The target was Myb/SANT-like DNA-binding domain-containing protein 3 from Pleocyemata, possibly a single domain of it. Its site was a largely helical surface with an adjoining loop, and the binder was a 120-residue nanobody.

Target sequence: MAEYGEGAEGRRKWFIPYEKKVLTALIEQHKDVVECKKRDGASNREKEKVWEVIAAQFSAHPSTQARTSRELRRCWENMKARAKKALDR

Starting nanobody: EVQLVESGGGLVQAGGSLRLSCAASGFLVSSNTMTWYRQAPGKEREWVAAITTDGSTYYADSVKGRFTISRDNSKNTVYLQMNSLKPEDTAVYYCNVLLELPNGDKATYWGQGTQVTVSS

Predicted structure:
């Protein structure tokens, strides 16, 4: 049954532009934690929990595919890396 | 069967208080991030508050200091205590959960909502 998460289900592998816009807006709402430069255990645990909140918010958005916090963090890291390459040219 | 049932909404004057409940079945509120959303007529659904598995709480700026999310694990219920209510808080309030399905994928579930009306 492709509908509930097997084989040829309609789950997209990559993010569409609308989803990246949604993710960017959510990160902006939580930027004090997401972009905190502290590396201690308490700060890292808070980042993990905020990413869980971001994943819940993202997955609750209309027209988005439900995604885990890990998927969203990776998407964000990739977006930052692409923006950095554009600046270095 | 996953089910979320909101209750506790009603009509209240500005400055008043209400406590909303979200009774959950089919999963444990203690093991999942639980969220409250609201939707006013003609507006997009707006995130209000979240409580994570370790009990940490997060709020939209528009409600900080006035609303408190909490849970009672023994009753498998999440609450939204709303104080100092304003007409701008008028909306249908929904609870929501992101669950892991048996295959490891995630899906979201919504309750049917409870109306909160704040008169000036």
């Amino acid at each position: 049954m492709a509908e509930y998460g097997e084989g040829a289900e309609g789950r997209r592998k990559w993010f569409i532009p609308y989803e990246k816009k949604v993710l960017t807006a959510l990160i902006e709402q939580h930027k004090d934690v997401v972009e905190c430069k502290k590396r201690d255990g308490a700060s890292n645990r808070e980042k993990e929990k905020v990413w869980e909140v971001i994943a819940a918010q993202f997955s609750a958005h209309p027209s988005t595919q439900a995604r885990t916090s890990r998927e969203l963090r990776r998407c964000w890291e990739n977006m930052k890396a692409r923006a950095k390459k554009a600046l270095d040219r | 069967e996953v089910q979320l049932v909101e209750s506790g909404g009603g009509l209240v004057q500005a400055g008043g208080s209400l406590r909303l409940s979200c009774a959950a079945s089919g999963f444990l509120v203690s093991s999942n991030t639980m969220t409250w959303y609201r939707q006013a007529p003609g507006k997009e659904r707006e995130w209000v508050a979240a409580i994570t598995t370790d009990g940490s709480t997060y709020y939209a700026d528009s409600v900080k200091g006035r609303f408190t999310i909490s849970r009672d694990n023994s009753k498998n219920t999440v609450y939204l205590q709303m104080n100092s209510l304003k007409p701008e808080d008028t909306a249908v309030y929904y609870c929501n959960v992101l669950l892991e399905l048996p295959n490891g994928d995630k899906a979201t579930y919504w309750g049917q909502g409870t109306q909160v009306t704040v008169s000036s």

All structures and binding effects here were computed, and none was tested experimentally. Numbering runs sequentially along each chain, without an antibody scheme.

At the start, the binder's CDR2 lay against target K49, V50 and V53, and its CDR3 against A55, A56, S59 and T68. Framework residues Y37 and W110 met target A60, while W47 met V53 and Q57. Each trial modified the incumbent, the best design so far.

## Trial 1: positions 53 and 105

We begin with T to N at position 53 and D to E at position 105, which diminished predicted affinity. In CDR2, T53 had hydrogen-bonded to target K49, while D105 in CDR3 had grazed target R11. The variant had no reliable pose, leaving the cause unclear.

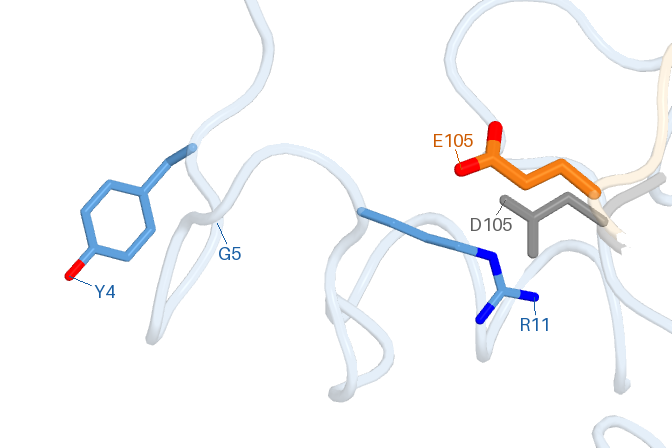
D to E at position 105 near target Y4, G5 and R11, with the old side chain gray, the new orange and target residues blue. Here and below, any dashes link polar atoms that lie close in one sampled model; the description keeps to bonds found in a majority of the models.

## Trial 2: position 100

Once E to R at position 100 was introduced, the modeled interaction weakened. This CDR3 glutamate had made no consistent target contact, and the variant could not be placed confidently, so contacts did not explain the result.

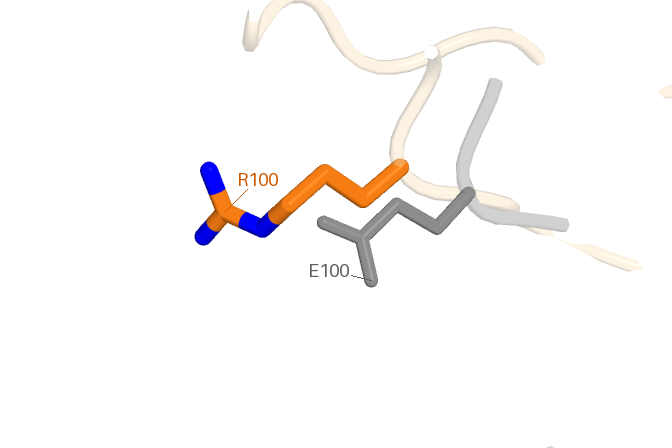
E to R at position 100, with no target residue close enough to draw.

## Trial 3: positions 54 and 108

The variant with D to L at position 54 and T to E at position 108 was predicted to bind far worse. Binder D54 had rested against target K49, and T108 against target S59. Removing a negative charge beside lysine might have hurt, but no dependable pose emerged.

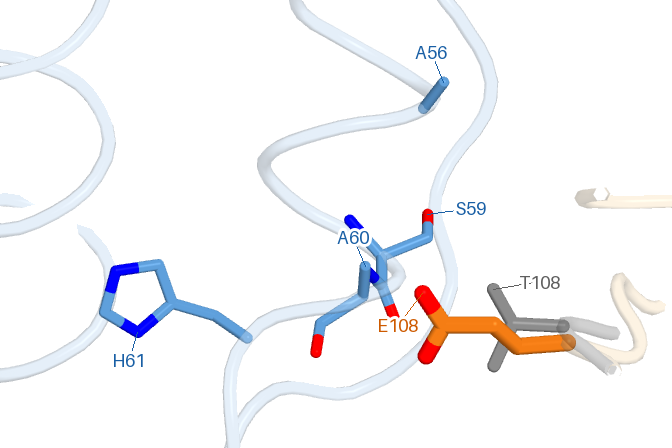
T to E at position 108, laid onto the earlier pose, near target A56, S59 and A60.

## Trial 4: positions 52 and 108

The model said that T to L at position 52, with T to E at position 108, greatly weakened the interface. Binder T52 had touched target K49; the new pose was uncertain. Recurring in another large loss, glutamate at 108 became a suspect, although it was never tested alone.

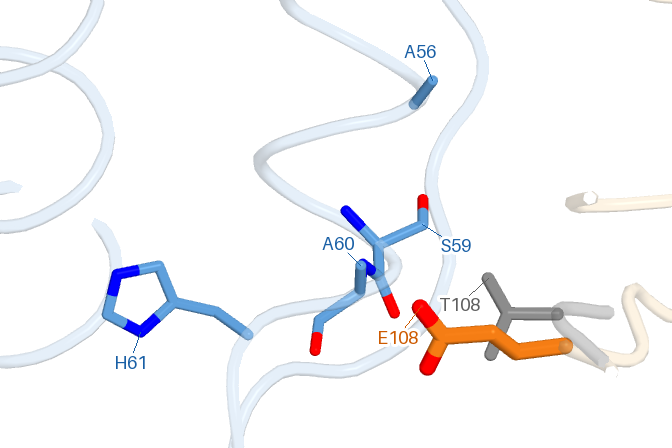
T to E at position 108, overlaid on the earlier pose, beside target S59, A60 and H61.

## Trial 5: positions 54 and 98

With D to Q at position 54 and L to Y at position 98, binding was expected to weaken. The first removed a charge beside target K49. The second put a hydroxyl-bearing ring where CDR3 leucine had met target A55, A56 and S59. Without a trustworthy pose, neither could be blamed.

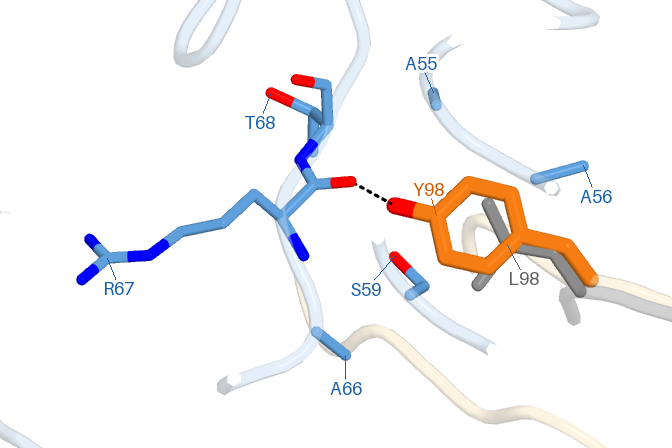
L to Y at position 98 near target A55, A56 and S59.

## Trial 6: position 103

For N to D at position 103, predicted affinity stayed about the same. Neither side chain held a lasting target contact, which probably made the added charge tolerable. The starting design remained the incumbent.

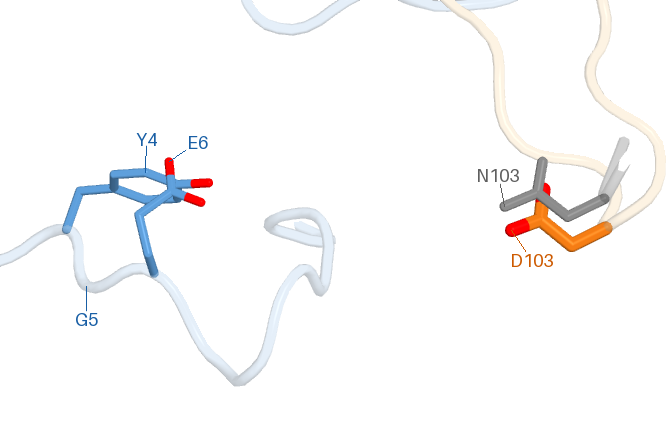
N to D at position 103 near target Y4, G5 and E6.

## Trial 7: positions 52 and 106

Once T to L at position 52 and K to R at position 106 were introduced, the modeled interaction strengthened. Like their predecessors, L52 leaned on target K49 and R106 on target T68.

The differences lay around them. Binder D54 now formed a salt bridge with K49, S56 hydrogen-bonded to it, and Y58 hydrogen-bonded to target E46. Binder T53 lost its bond to K49, and A50 left target V53. Leucine may have settled against the lysine's hydrocarbon stem, helping polar partners reach its tip, though neither substitution was isolated. Both were carried forward.

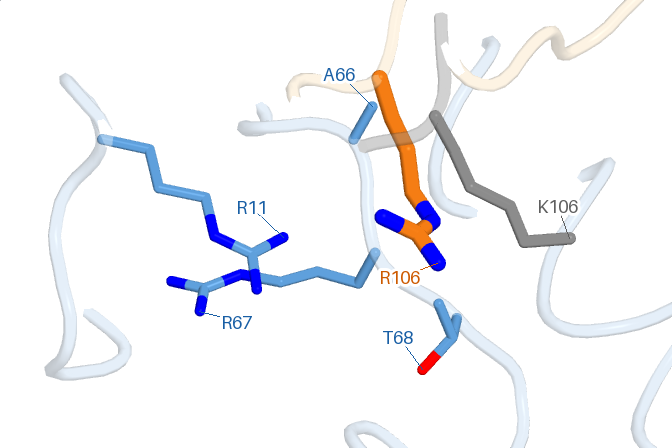
K to R at position 106 beside target R11, A66, R67 and T68.

## Trial 8: positions 106 and 108

The variant with R to Y at position 106 and T to M at position 108 was predicted to bind worse. Leaving target T68 and S59, it adopted a different pose: Y106 met target A25 and hydrogen-bonded to H61, while M108 met target E28 and Q29. These contacts apparently did not make up for the original arrangement.

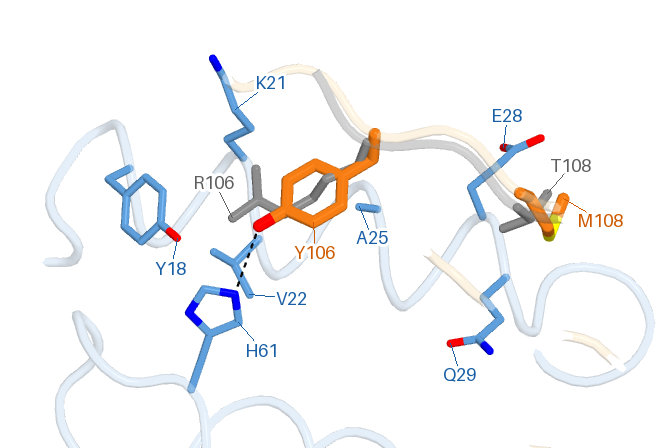
R to Y at position 106 and T to M at position 108 near target A25, E28, Q29 and H61, with the old binder laid onto the new pose.

## Trial 9: positions 56 and 58

The model said that S to E at position 56, with Y to D at position 58, severely weakened the interface. Binder S56 had bonded to target K49, while Y58 had bonded to target E46 and covered K49, V50 and V53. No credible pose remained, but losing that ring and adding acids near E46 were plausible liabilities.

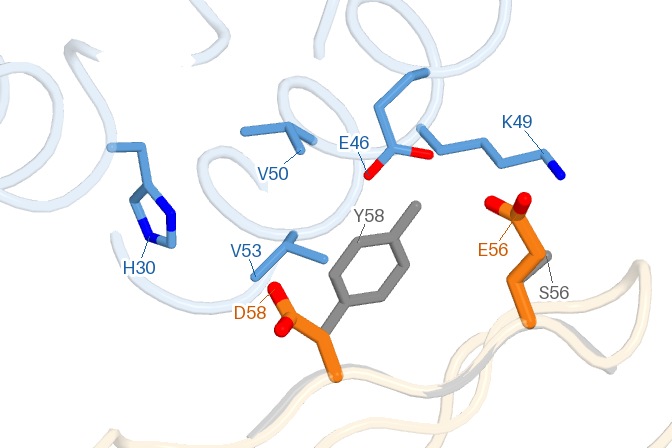
S to E at position 56 and Y to D at position 58, laid onto the earlier pose, near target E46, K49 and V53.

## Trial 10: positions 33 and 105

With T to G at position 33 and D to Y at position 105, binding was expected to weaken sharply. In CDR1, glycine lost threonine's light touch on target A56. Y105 reached target A8 and R11, where aspartate had held no steady contact, and binder Y109 and W110 reached target Y4 and E3. These additions left the loss unexplained.

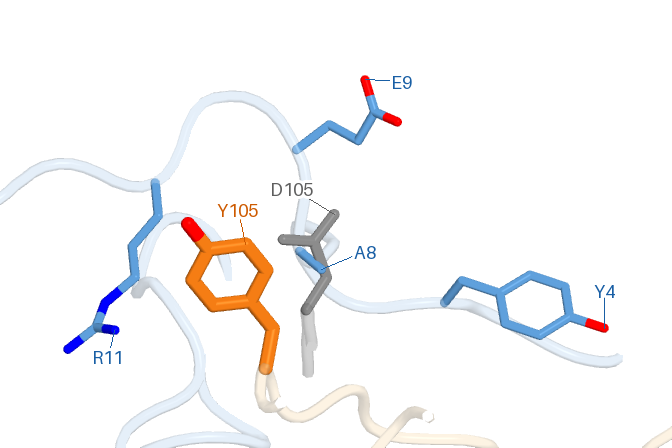
D to Y at position 105 near target A8 and R11.

## Trial 11: positions 100 and 102

For E to R at position 100 with P to R at position 102, predicted affinity improved, and both were kept. Neither CDR3 position contacted the target consistently, before or after, so any effect of charge or loop shape was conjecture. Arginine at 100 had hurt the starting design, suggesting that its partner or the intervening substitutions mattered.

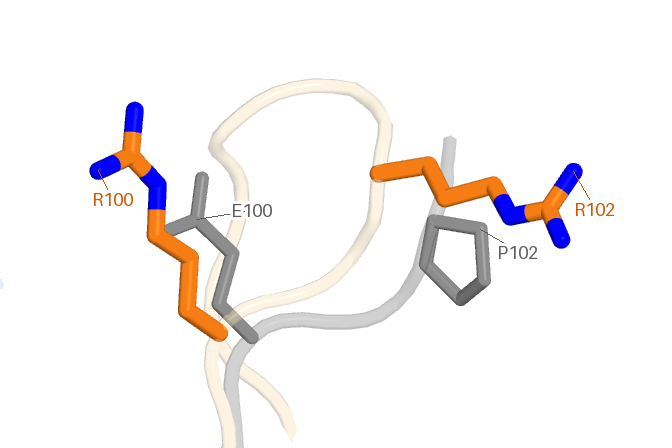
E to R at position 100 and P to R at position 102, with no target residue near enough to show.

## Trial 12: position 56

Once S to Y at position 56 was introduced, the modeled interaction weakened greatly. Tyrosine lay against target K49 without serine's hydrogen bond, and binder Y58 lost its bond to target E46. The ring was probably too bulky for this polar network.

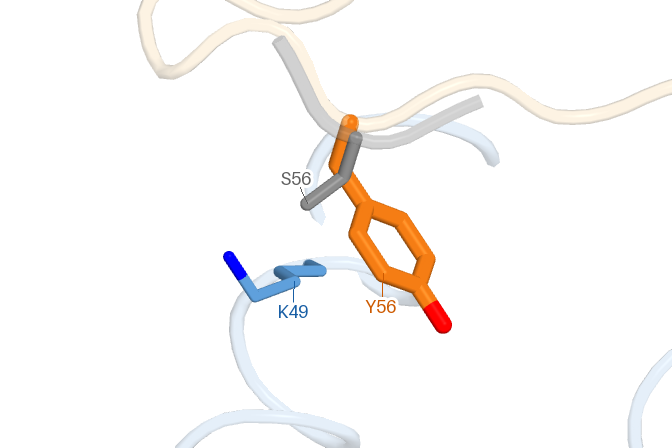
S to Y at position 56 beside target K49.

## Trial 13: position 106

The variant with R to T at position 106 was predicted to bind worse. In the incumbent, arginine spanned target A66, R67 and T68; threonine reached only A66. Binder D105 also lost a salt bridge with target R11, although Y37 gained a hydrogen bond to the backbone of target A56. Reach seemed to matter here.

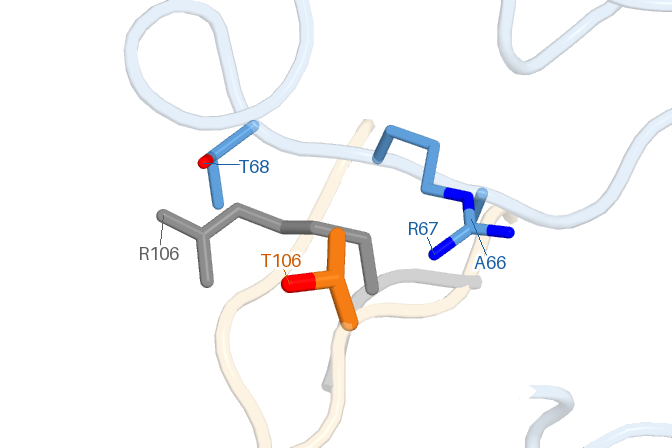
R to T at position 106 beside target A66, R67 and T68.

## Trial 14: positions 58 and 106

The model said that Y to L at position 58, with R to V at position 106, greatly weakened the interface. Valine preserved the contacts with target A66, R67 and T68. Leucine kept target V53 but lost E46 and K49, and binder D54's salt bridge vanished. That pointed toward position 58, without proving it.

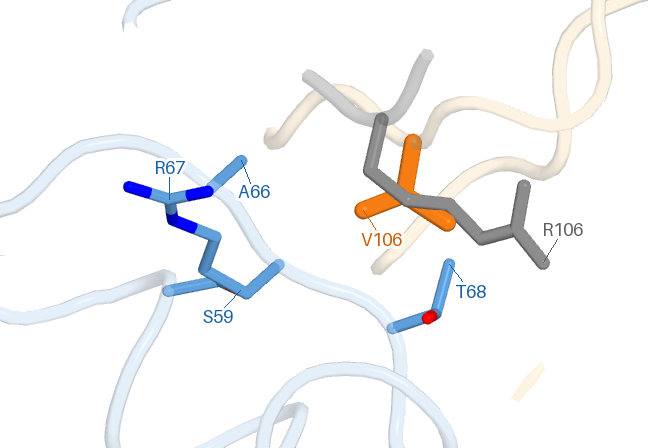
R to V at position 106 beside target A66, R67 and T68.

## Trial 15: position 56

With S to E at position 56 alone, binding was expected to weaken sharply. Glutamate might seem a natural partner for target K49, yet it merely lay against it, losing serine's hydrogen bond, while binder Y58 lost its bond to target E46. As with tyrosine, fit apparently required something smaller.

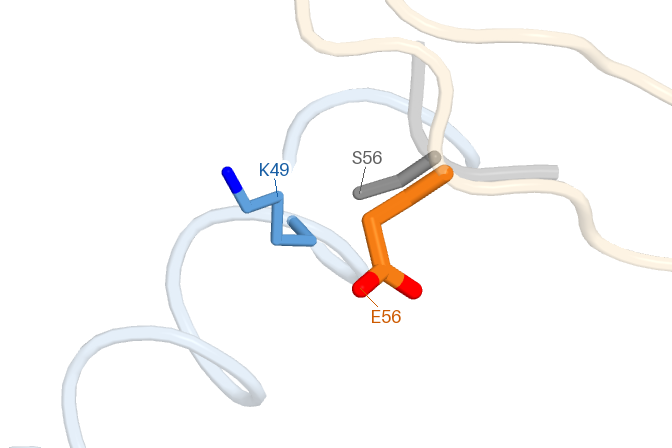
S to E at position 56 beside target K49.

## Trial 16: positions 35 and 103

For T to I at position 35 with N to I at position 103, predicted affinity fell steeply. In CDR1, I35 pressed on target A56, which threonine had only brushed, while I103 lost a faint contact with target E9. The pose shifted: binder W47 left target V53 for Q29 and H30, L52 left target E52, and L98 left target A55. Extra bulk at 35 may have displaced the binder.

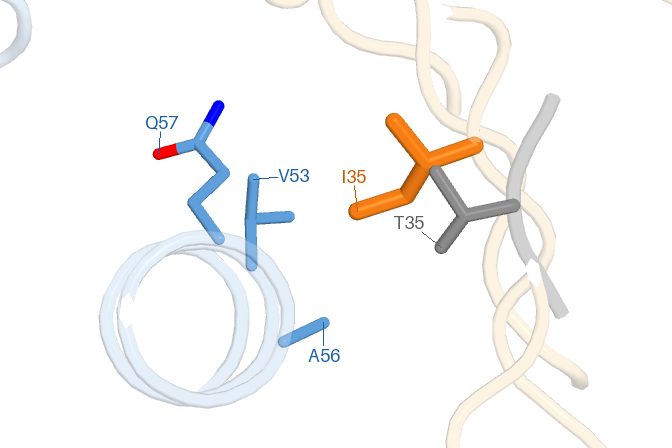
T to I at position 35 near target V53, A56 and Q57.

## Trial 17: position 58

Once Y to N at position 58 was introduced, the modeled interaction weakened greatly. Asparagine retained target V53 but lost E46 and K49, and binder S56 lost its hydrogen bond to K49. Since leucine and aspartate had also featured in large losses, tyrosine probably supplied both a broad surface and a well-placed hydroxyl.

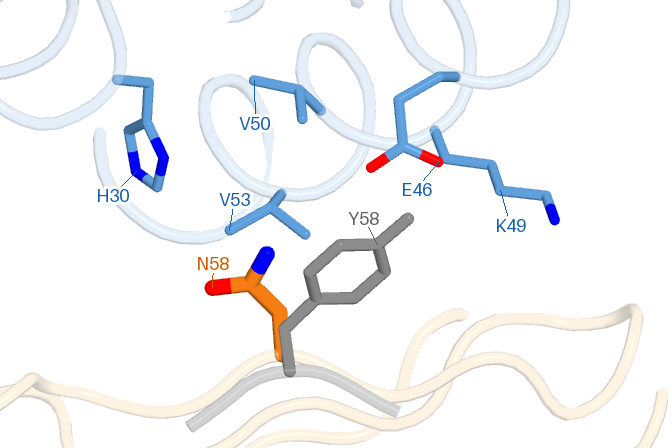
Y to N at position 58 near target E46, K49, V50 and V53.

## Trial 18: positions 52 and 103

The variant with L to K at position 52 and N to R at position 103 was predicted to bind far worse. Binder L52 had rested on target K49 and E52, and N103 had skimmed target E9. Repulsion from K49 was conceivable, but the pose was too uncertain to tell.

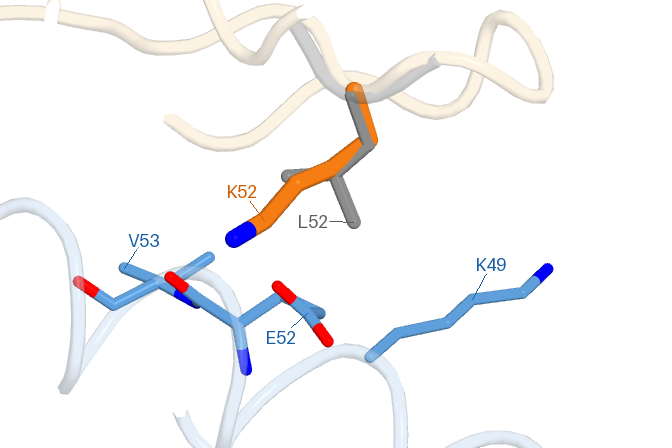
L to K at position 52, laid onto the earlier pose, near target K49, E52 and V53.

## Trial 19: position 98

The model said that L to F at position 98 strengthened the interface, and it was kept. Where the incumbent's leucine covered target A55 and A56, phenylalanine also reached E52 and S59. Target E52 gained a hydrogen bond from binder T33 and a salt bridge from R106, which left target A66 and R67. The flat ring probably suited the surface exposed by the small alanines. Tyrosine's earlier setback, with another substitution in another background, had not ruled out an aromatic.

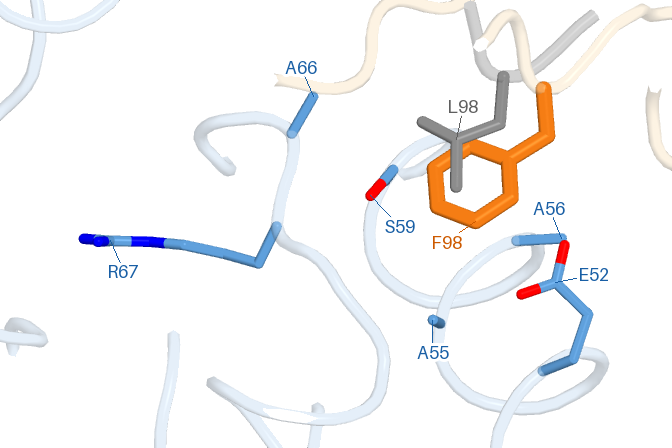
L to F at position 98 against target E52, A55, A56 and S59.

## What the target wants

The design from trial 19 was best overall, with a confidently modeled interface and far better predicted binding than the start. It carried L52, F98, R100, R102 and R106.

Final nanobody: EVQLVESGGGLVQAGGSLRLSCAASGFLVSSNTMTWYRQAPGKEREWVAAILTDGSTYYADSVKGRFTISRDNSKNTVYLQMNSLKPEDTAVYYCNVFLRLRNGDRATYWGQGTQVTVSS

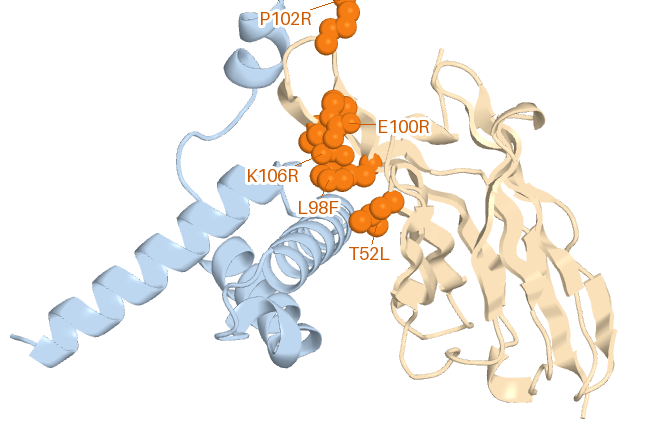
The final complex, with the target pale blue, the binder pale orange and side chains differing from the start as orange spheres.

The predictions favored surrounding target K49 with binder leucine at 52, aspartate at 54, a small serine at 56 and tyrosine at 58, which also bonded to target E46. They favored phenylalanine at 98 over target A55 and A56, with threonine at 33 and a long, positive arginine at 106 engaging target E52. Binder D105 paired with target R11, while Y37, W47, T108 and W110 rested on the helix from target V53 to A60. The arginines at 100 and 102 helped together for no visible reason.

The clearest things to avoid, by these predictions, were larger side chains at 56 and smaller ones at 58 or 106. Glutamate at 108, lysine at 52 and isoleucine at 35 also looked unfavorable, though only in paired substitutions.